Scientist: Which surface of the target, an SH3b domain-containing protein from Moraxella, does this antibody Fv cover?

Colleague: It covers a loop of small polar residues and glycines, along with neighbouring strands and loops bearing aromatic and charged side chains. Every structure and binding effect here is computed, not measured.

Scientist: These are the sequences, numbered sequentially along each chain rather than by an antibody scheme.

Target: MQLPANAIGPAGRINSGYACTNSGGNLILRAGPGQQFAKLSGIKYGTTLPVIGSATGRDGMLWYKVRHGKRIGWVRYDYVCGL

Starting antibody: VH: QVQLVQSGAEVKKPGSSVKVSCKASGGSISSFAVSWVRQAPGQGLEWMGWIVPSDGTTNYAQKFQGRVIITADESSNTAYMELNSLKSEDTAVYYCAKHDIIYFSSSGRIAFLPLDIWGQGTMVTVSS VL: DIVLTQTPLSLPVSLGDQASISCRSSQSLLEYTDEDDLHWYLQKPGQSPKLLIYKVSNRASGVPDRFSGSGSGTDFTLKISRVEAEDLGVYFCSQLGPKRRTTFGAGTKLELK

The predicted pose of the binder on its target:
Amino acid sequence: MQLPANAIGPAGRINSGYACTNSGGNLILRAGPGQQFAKLSGIKYGTTLPVIGSATGRDGMLWYKVRHGKRIGWVRYDYVCGL
Amino acid sequence: QVQLVQSGAEVKKPGSSVKVSCKASGGSISSFAVSWVRQAPGQGLEWMGWIVPSDGTTNYAQKFQGRVIITADESSNTAYMELNSLKSEDTAVYYCAKHDIIYFSSSGRIAFLPLDIWGQGTMVTVSS
Amino acid sequence: DIVLTQTPLSLPVSLGDQASISCRSSQSLLEYTDEDDLHWYLQKPGQSPKLLIYKVSNRASGVPDRFSGSGSGTDFTLKISRVEAEDLGVYFCSQLGPKRRTTFGAGTKLELK
């Protein structure tokens, strides 16, 4: 199932970032906004990630809901760059 | 092999500023990132911030935000750290050190490797 | 930011002893990424820090094989199988965290009894 791309924000920009891990490893995509949710996959550094939502997790930190291929999942906000 | 050579020791009064230089040789500073790390006498290492000279981006430790300015001059192959509003507790040896960079695709996306080459350190003494 | 807690803060040894230094992180390094960006540095008296071990267990160039690193998640260990005089100094663990911000442990001083 193909989800709609993120809406174009003010001034016509798409709300997409990219995975920006610290040393080039994979970013963990989770089923929900927190470490208590199952790992779905690893996202390679630099992968473009449409951001389609956000929530505060139990850790008190912001998580982004993102599209990665055919999957939808959650990543910590601070590992998404280029927004 | 890259080498980092820092400017000489400085003695400063409280309330003044210091600007320490870090000159690279054996490679271009545009090929890596530069962090600044300080060490007060008899104490541990304290990361201050980094710069990616190729795009001018910086990141500062929260403790130093608003007081530290890290810059680079590609033409002189030199990075700089300026610390303003000096206090006696800023007395320390200040190090520059490099992160090798992993580049991803034509976008220029960047990841850091650990600090591998360190300058010799610059003693900054703040006393009235 | 991630806090790194080193133990012990001082480690008196005799030459030839085995030494073990612990570094514990306030958060698992593998919670959000598969990165194990835990590094060890040695600072000999009067010198700049030198990279010793990177990414938990990889020896930097020129580092003798009597140094080994291990650990995962929150608990990390540096071991020296037989301490030599040149190994004396302060050992720091370090971590590269979100937005590529660096933190250091407080250090462990390896010194003669």
């Amino acid at each position: 199932m193909q989800l709609p791309a993120n809406a174009i924000g003010p001034a016509g920009r798409i709300n997409s970032g990219y995975a920006c891990t610290n040393s080039g490893g994979n970013l963990i995509l989770r089923a929900g906004p927190g470490q208590q949710f199952a790992k779905l996959s690893g996202i390679k550094y630099g992968t473009t990630l449409p951001v389609i939502g956000s929530a505060t997790g139990r850790d008190g930190m912001l998580w982004y809901k993102v599209r990665h291929g055919k999957r939808i999942g959650w990543v910590r906000y601070d590992y998404v760059c280029g927004l | 092999q890259v080498q980092l050579v820092q400017s000489g020791a400085e003695v400063k009064k409280p309330g003044s500023s210091v600007k320490v230089s870090c000159k690279a040789s054996g490679g271009s500073i545009s090929s890596f990132a530069v962090s600044w790390v300080r060490q007060a006498p008899g104490q541990g290492l304290e990361w201050m911030g980094w710069i990616v000279p190729s795009d001018g981006t910086t990141n500062y430790a929260q403790k130093f935000q608003g007081r530290v300015i890290i810059t680079a001059d590609e033409s002189s192959n030199t990075a700089y750290m300026e610390l303003n509003s000096l206090k006696s507790e800023d007395t320390a040896v200040y190090y520059c050190a490099k992160h090798d960079i992993i580049y991803f695709s034509s976008s220029g996306r960047i990841a850091f490797l650990p600090l591998d080459i360190w300058g010799q350190g610059t003693m900054v003494t703040v006393s009235s | 930011d991630i806090v790194l807690t080193q133990t012990p803060l001082s480690l008196p040894v005799s030459l030839g002893d085995q030494a073990s230094i612990s570094c514990r992180s306030s958060q698992s390094l593998l919670e959000y990424t598969d990165e194990d960006d835990l590094h060890w540095y040695l600072q000999k008296p009067g010198q700049s820090p030198k990279l010793l071990i990177y990414k938990v267990s990889n020896r930097a160039s020129g580092v003798p094989d009597r140094f080994s690193g291990s650990g995962s998640g929150t608990d990390f260990t540096l071991k020296i199988s037989r301490v030599e005089a040149e190994d004396l100094g302060v050992y720091f663990c370090s971590q590269l965290g979100p937005k590529r911000r660096t933190t250091f442990g407080a250090g462990t001083k390896l010194e003669l009894k």

What is the expected effect of heavy I110L with light T33E?

Colleague: Binding is expected to diminish sharply. In the parent, heavy Ile110 in CDR-H3 hydrogen-bonds through its backbone to target Tyr45, and light Thr33 in CDR-L1 nestles against target Thr21, Leu27 and Tyr79. Glutamate may be too long and charged for that niche, but the mutant cannot be placed reliably.

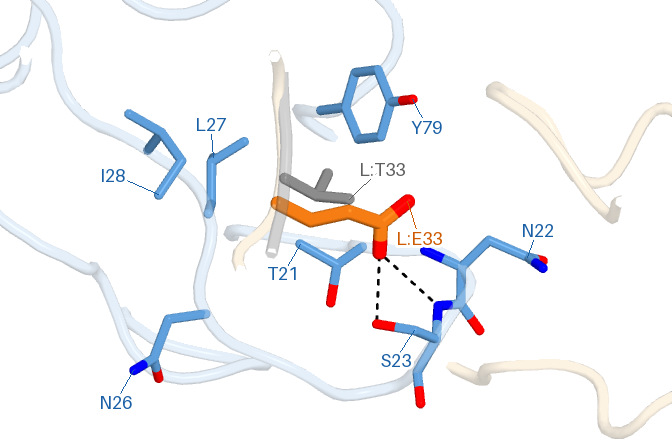
Light T33E, with the old side chain gray, the new one orange and target residues, including Thr21, Leu27 and Tyr79, blue. Only one of the repeated predictions is pictured each time, with dashes for its possible hydrogen bonds; only those that persist from model to model count as bonds in the text.

Scientist: Would swapping the parent for light Y32E/D37N improve our hit?

Colleague: No, a large predicted setback, with no dependable bound arrangement. Light Tyr32 lies against target Trp63, Arg76 and Tyr79 and hydrogen-bonds to Asp59 and Arg76. Glutamate removes the ring and might repel that aspartate. Light Asp37, which hydrogen-bonds to target Ser23, also loses its charge.

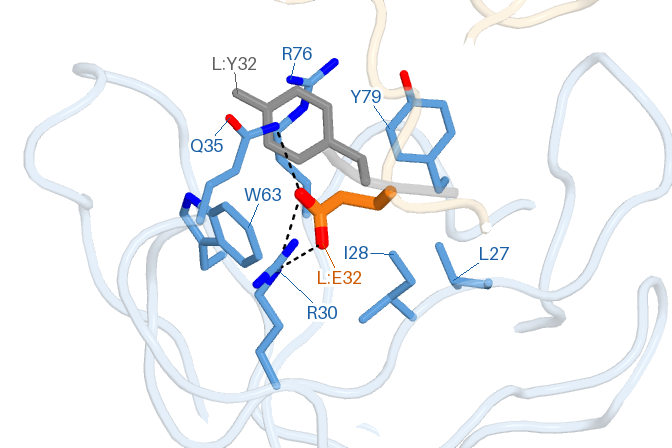
Light Y32E beside target Trp63, Arg76 and Tyr79.

Scientist: Does heavy R109F/I110M with light Y32E give better affinity than the parent?

Colleague: No, far poorer predicted affinity, and the new contacts are uncertain. Heavy Arg109 touches target Tyr18 and hydrogen-bonds to the Gly46 backbone, a bond phenylalanine's side chain cannot make. Losing the light Tyr32 ring is again a suspect, though neither heavy edit is cleared.

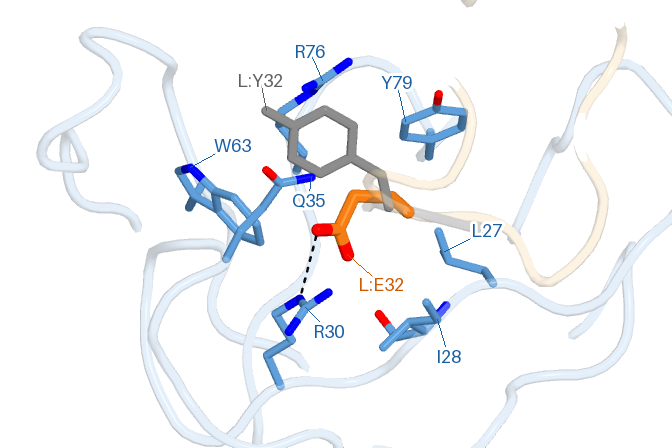
Light Y32E near target Ile28, Trp63, Arg76 and Tyr79.

Scientist: Is binding impaired by light L30M/D37Q?

Colleague: Yes, severely in the prediction, which finds no convincing complex. Light Leu30 only grazes target Ile28 and Lys39, so its contacts explain little. Replacing light Asp37 with a longer, neutral glutamine may disturb the bond to target Ser23.

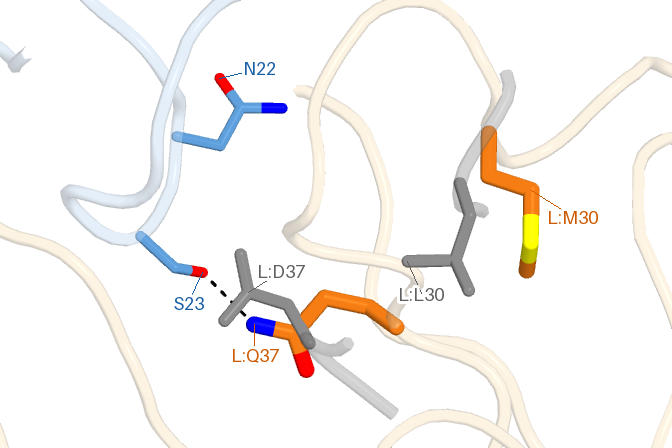
Light L30M/D37Q with target Asn22 and Ser23.

Scientist: Light E35D/D37N/L96K: keep or toss?

Colleague: Toss; predicted binding worsens greatly, leaving the interface unresolved. Light Glu35 hydrogen-bonds to target Thr21, Ser23 and the backbone from Asn22 through Gly25, and the shorter aspartate may not reach. The mutant also neutralizes light Asp37 and puts a charge where light Leu96, in CDR-L3, meets target Asn22.

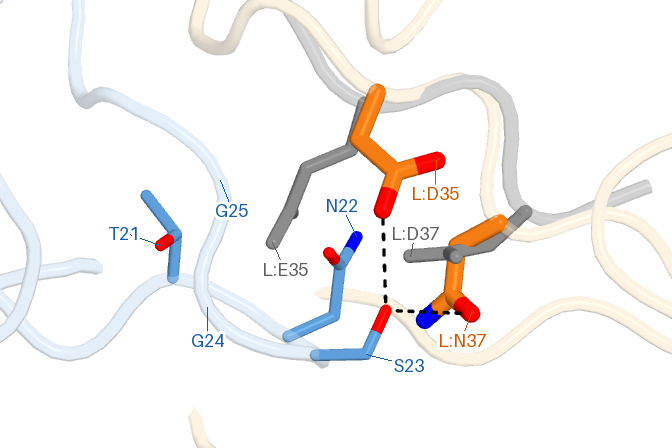
Light E35D/D37N at the target loop from Thr21 to Gly25.

Scientist: What is the computed consequence of heavy I102V with light D34G/L96F?

Colleague: Decline. It is steep, with no trustworthy placement. Light Asp34 bonds to target Asn26 through both backbone and side chain, and glycine could loosen that pairing. Phenylalanine at light 96 may crowd target Asn22, while heavy Ile102 only brushes target Ser23.

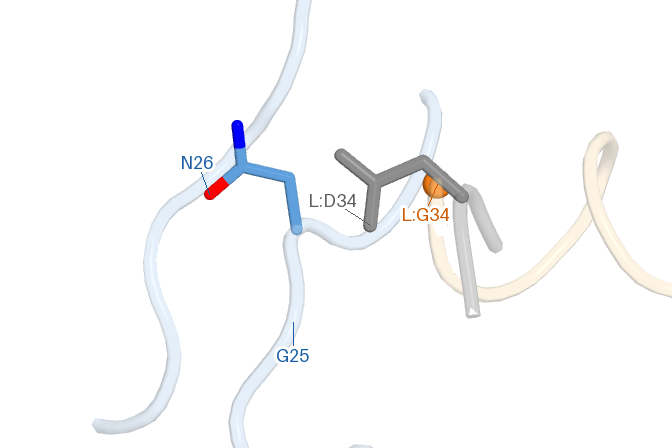
Light D34G beside target Gly25 and Asn26.

Scientist: What should we expect from light D34A/K55Y/P98M?

Colleague: Much weaker predicted binding, without a settled interface. Alanine cannot supply the side-chain bonds from light Asp34 to target Asn26. Light Lys55 in CDR-L2 bonds to target Ser23, and light Pro98 rests on target Asp78 and Tyr79, so any of these edits could contribute.

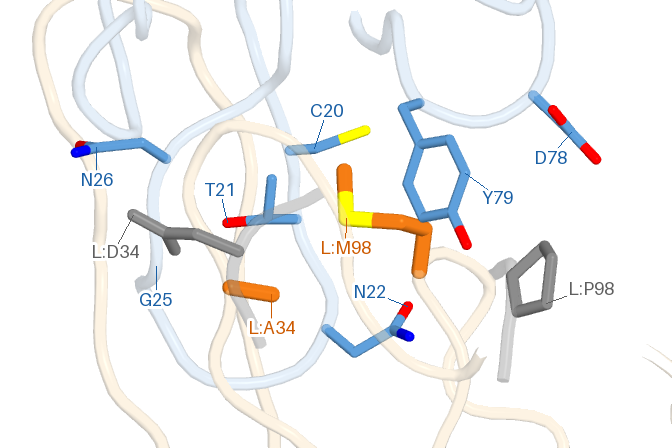
Light D34A/P98M, overlaid on the parent's bound position, near target Asn26, Asp78 and Tyr79.

Scientist: Would heavy F104W/P114A with light Y32H improve on the parent?

Colleague: Yes, a predicted improvement, and it becomes the parent. Heavy Trp104 covers target Gly24 and Tyr45 as phenylalanine does, perhaps more fully, and heavy Arg109 gains contact with that tyrosine. Light His32 gives up the bond to target Asp59 but retains the packing against Trp63, Arg76 and Tyr79, the bond to Arg76 and the backbone pairing with Ile28. That suggests a polar ring suits this site. Heavy 114 makes no lasting target contact before or after, and no edit can be credited alone.

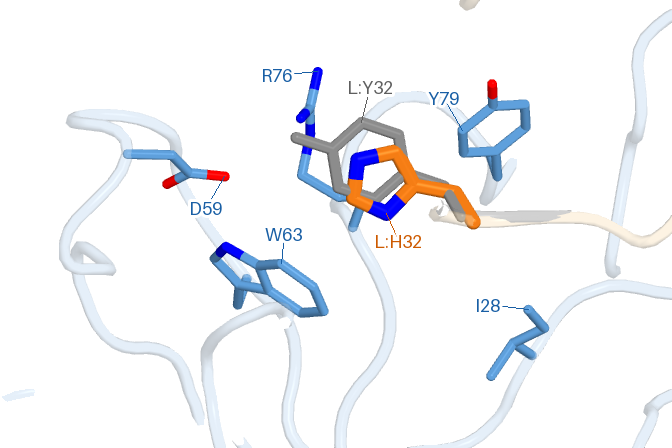
Light Y32H among target Ile28, Asp59, Trp63, Arg76 and Tyr79.

Scientist: Does heavy R109I with light E35D give better affinity than this parent?

Colleague: No, poorer predicted affinity. Heavy Ile109 still touches target Tyr18 and Tyr45 but loses the bond to the Gly46 backbone. Light Asp35 keeps only a bond to target Ser23 and contact with Gly25, and light Thr33 loses touch with target Leu27. Glutamate's extra carbon apparently lets its carboxylate reach the loop backbone, so charge alone seems insufficient.

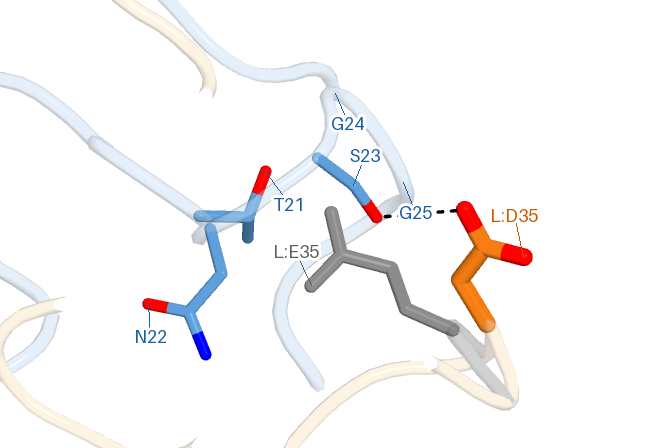
Light E35D beside target Thr21 through Gly25.

Scientist: Does light D34L/L96I impair binding?

Colleague: Yes, modelled binding is badly impaired, and no clear docking emerges. Leucine is close to light Asp34 in shape but offers target Asn26 no polar side chain. Isoleucine branches nearer the backbone than light Leu96, possibly disturbing its fit against target Asn22.

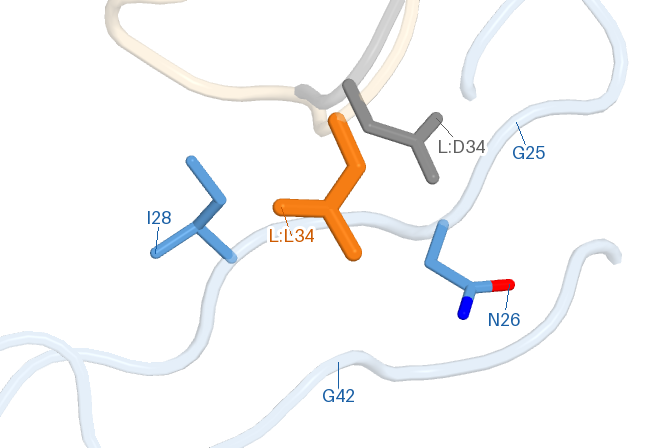
Light D34L near target Gly25, Asn26 and Ile28.

Scientist: Heavy F112I with light T33S/L96Q: keep or toss?

Colleague: Toss; computed binding is far worse and the geometry doubtful. Heavy Phe112 and light Leu96 both hydrogen-bond through their backbones to target Asn22, and new side chains could shift them. Serine also lacks the methyl group that may help light Thr33 fill its niche.

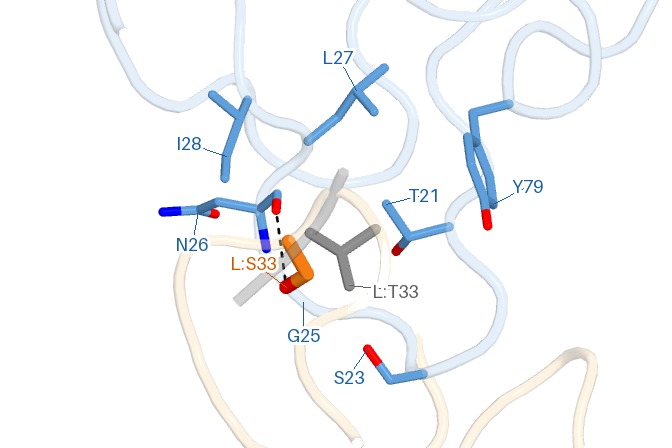
Light T33S near target Thr21, Leu27 and Tyr79.

Scientist: What verdict describes the prediction for heavy A111E with light L96F?

Colleague: Decline, and a large one. Heavy Ala111 tucks against target Ser23 and Tyr45, where glutamate may not fit, and phenylalanine again adds bulk by target Asn22. Without a credible mutant complex, crowding remains an inference.

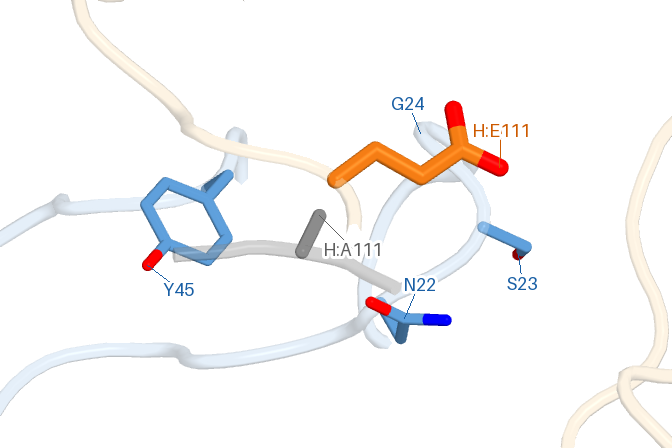
Heavy A111E beside target Ser23 and Tyr45.

Scientist: How is light G97V/P98I expected to affect binding?

Colleague: It is expected to enhance binding, and both edits join the parent. Light Val97 keeps glycine's backbone bond to target Asn22, and light Ile98 takes proline's place against target Asp78 and Tyr79. The light Arg100 backbone gains a bond to target Asn22 while that of light Leu96 loses one. CDR-L3 may settle differently, or isoleucine may cover the tyrosine better; the edits are not tested separately.

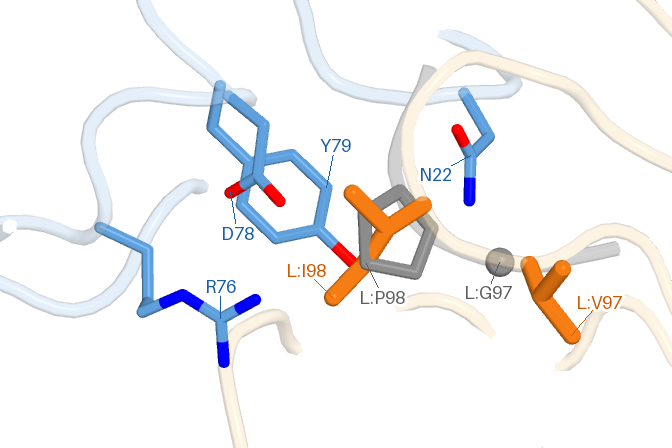
Light G97V/P98I with target Asn22, Asp78 and Tyr79.

Scientist: Would swapping this parent for light D37P/L96M/R100T help?

Colleague: No, a major predicted setback, with no reliable fit. Proline removes the light Asp37 carboxylate that bonds to target Ser23. Threonine is probably too short to replace the bond from light Arg100 to target Tyr45, and methionine may alter packing at target Asn22.

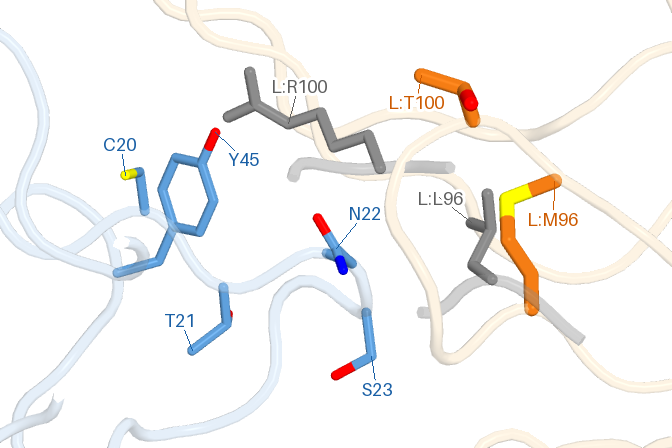
Light L96M/R100T near target Asn22 and Tyr45.

Scientist: Does heavy A111V with light T33L raise affinity?

Colleague: No, predicted affinity is far poorer, and the binding orientation is unclear. Both edits enlarge small residues already touching the target, heavy Ala111 at Ser23 and Tyr45, and light Thr33 at Thr21, Leu27 and Tyr79. There may be no room for more hydrocarbon.

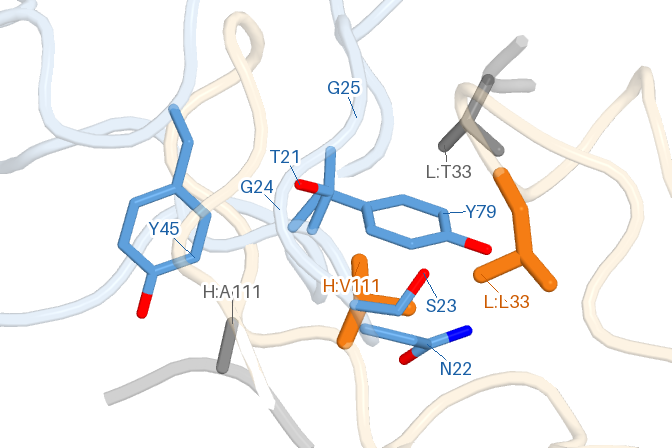
Heavy A111V and light T33L, superimposed on the parent's bound position, near target Thr21, Ser23, Tyr45 and Tyr79.

Scientist: Is binding impaired by heavy I110P with light D34S/L96Y?

Colleague: Yes, greatly, according to a prediction that leaves the new contacts undetermined. Proline constrains the backbone and lacks an amide hydrogen, which could disrupt the bond from heavy 110 to target Tyr45. Serine may not reproduce aspartate's bonds to target Asn26, and tyrosine may crowd target Asn22.

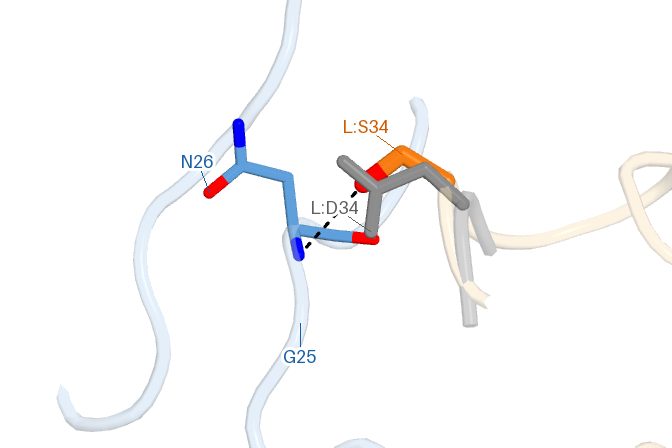
Light D34S beside target Gly25 and Asn26.

Scientist: Heavy W104Y with light D37Y: keep or toss?

Colleague: Toss; predicted binding falls steeply, with no well-defined complex. Heavy 104 accommodates either phenylalanine or tryptophan against target Gly24 and Tyr45, so the likelier problem is a bulky ring replacing light Asp37 at target Ser23. The pair does not prove that.

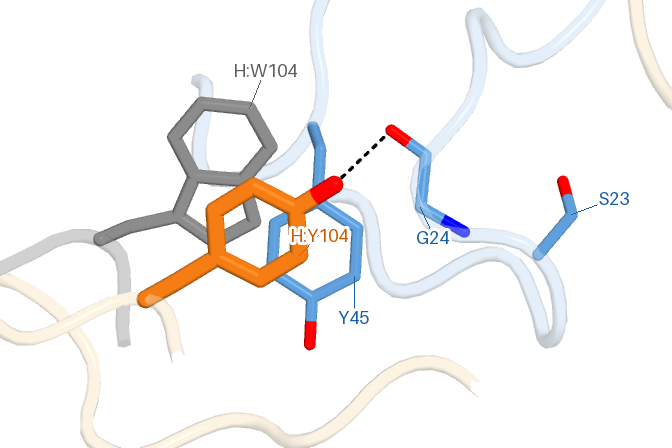
Heavy W104Y near target Ser23, Gly24 and Tyr45.

Scientist: What is predicted for light K99Y/R100H?

Colleague: Decline. It is severe, and the mutant's position is uncertain. Light Lys99 lies against target Asp78, where tyrosine would forfeit any charge attraction. Histidine probably lacks the reach of light Arg100 toward target Tyr45.

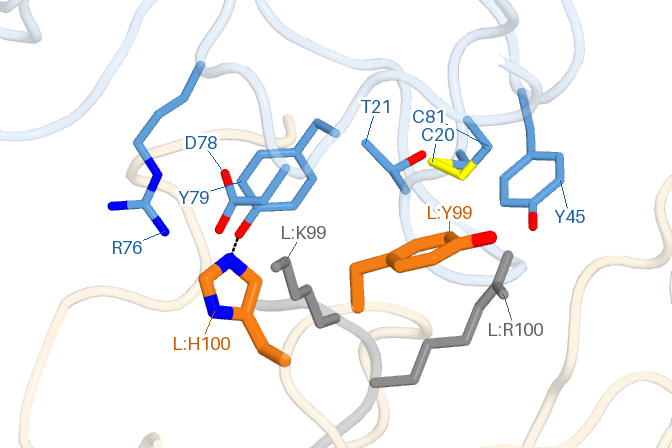
Light K99Y/R100H near target Tyr45, Asp78 and Tyr79.

Scientist: Which design comes out best overall?

Colleague: The one carrying heavy F104W/P114A and light Y32H/G97V/P98I. It is predicted to bind far better than the start, with moderate confidence in its interface.

Final antibody: VH: QVQLVQSGAEVKKPGSSVKVSCKASGGSISSFAVSWVRQAPGQGLEWMGWIVPSDGTTNYAQKFQGRVIITADESSNTAYMELNSLKSEDTAVYYCAKHDIIYWSSSGRIAFLALDIWGQGTMVTVSS VL: DIVLTQTPLSLPVSLGDQASISCRSSQSLLEHTDEDDLHWYLQKPGQSPKLLIYKVSNRASGVPDRFSGSGSGTDFTLKISRVEAEDLGVYFCSQLVIKRRTTFGAGTKLELK

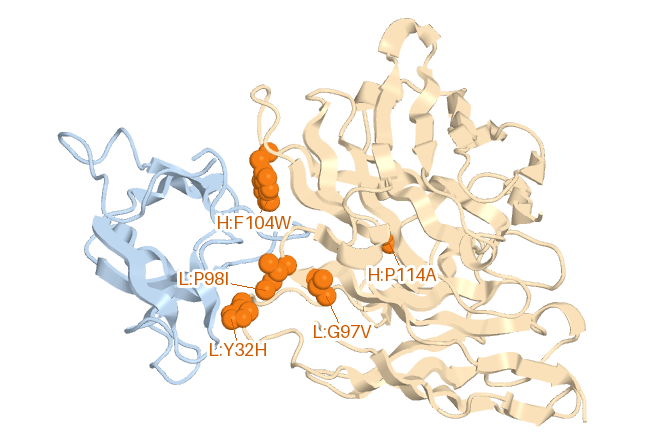
The whole final complex, with the target pale blue, the binder pale orange and side chains that differ from the start as orange spheres.

Scientist: So what does this target want from a binder?

Colleague: The predictions favor well-placed hydrogen bonds to the target loop from Thr21 to Asn26: glutamate at light 35, aspartates at light 34 and 37, lysine at light 55, and backbone bonds from CDR-H3 and CDR-L3. Around these, they favor a polar ring at light 32, a large aromatic at heavy 104, branched hydrophobic residues at light 97 and 98, and arginines at heavy 109 and light 100 reaching target Gly46 and Tyr45, respectively.

They argue for keeping heavy Ala111 small and retaining light Thr33 and Leu96. Since every mutant combines edits, these preferences are inferred, but the predictions disfavor shortening light Glu35, replacing the neighbouring aspartates, or putting glutamate where light 32 meets the target's aromatic patch.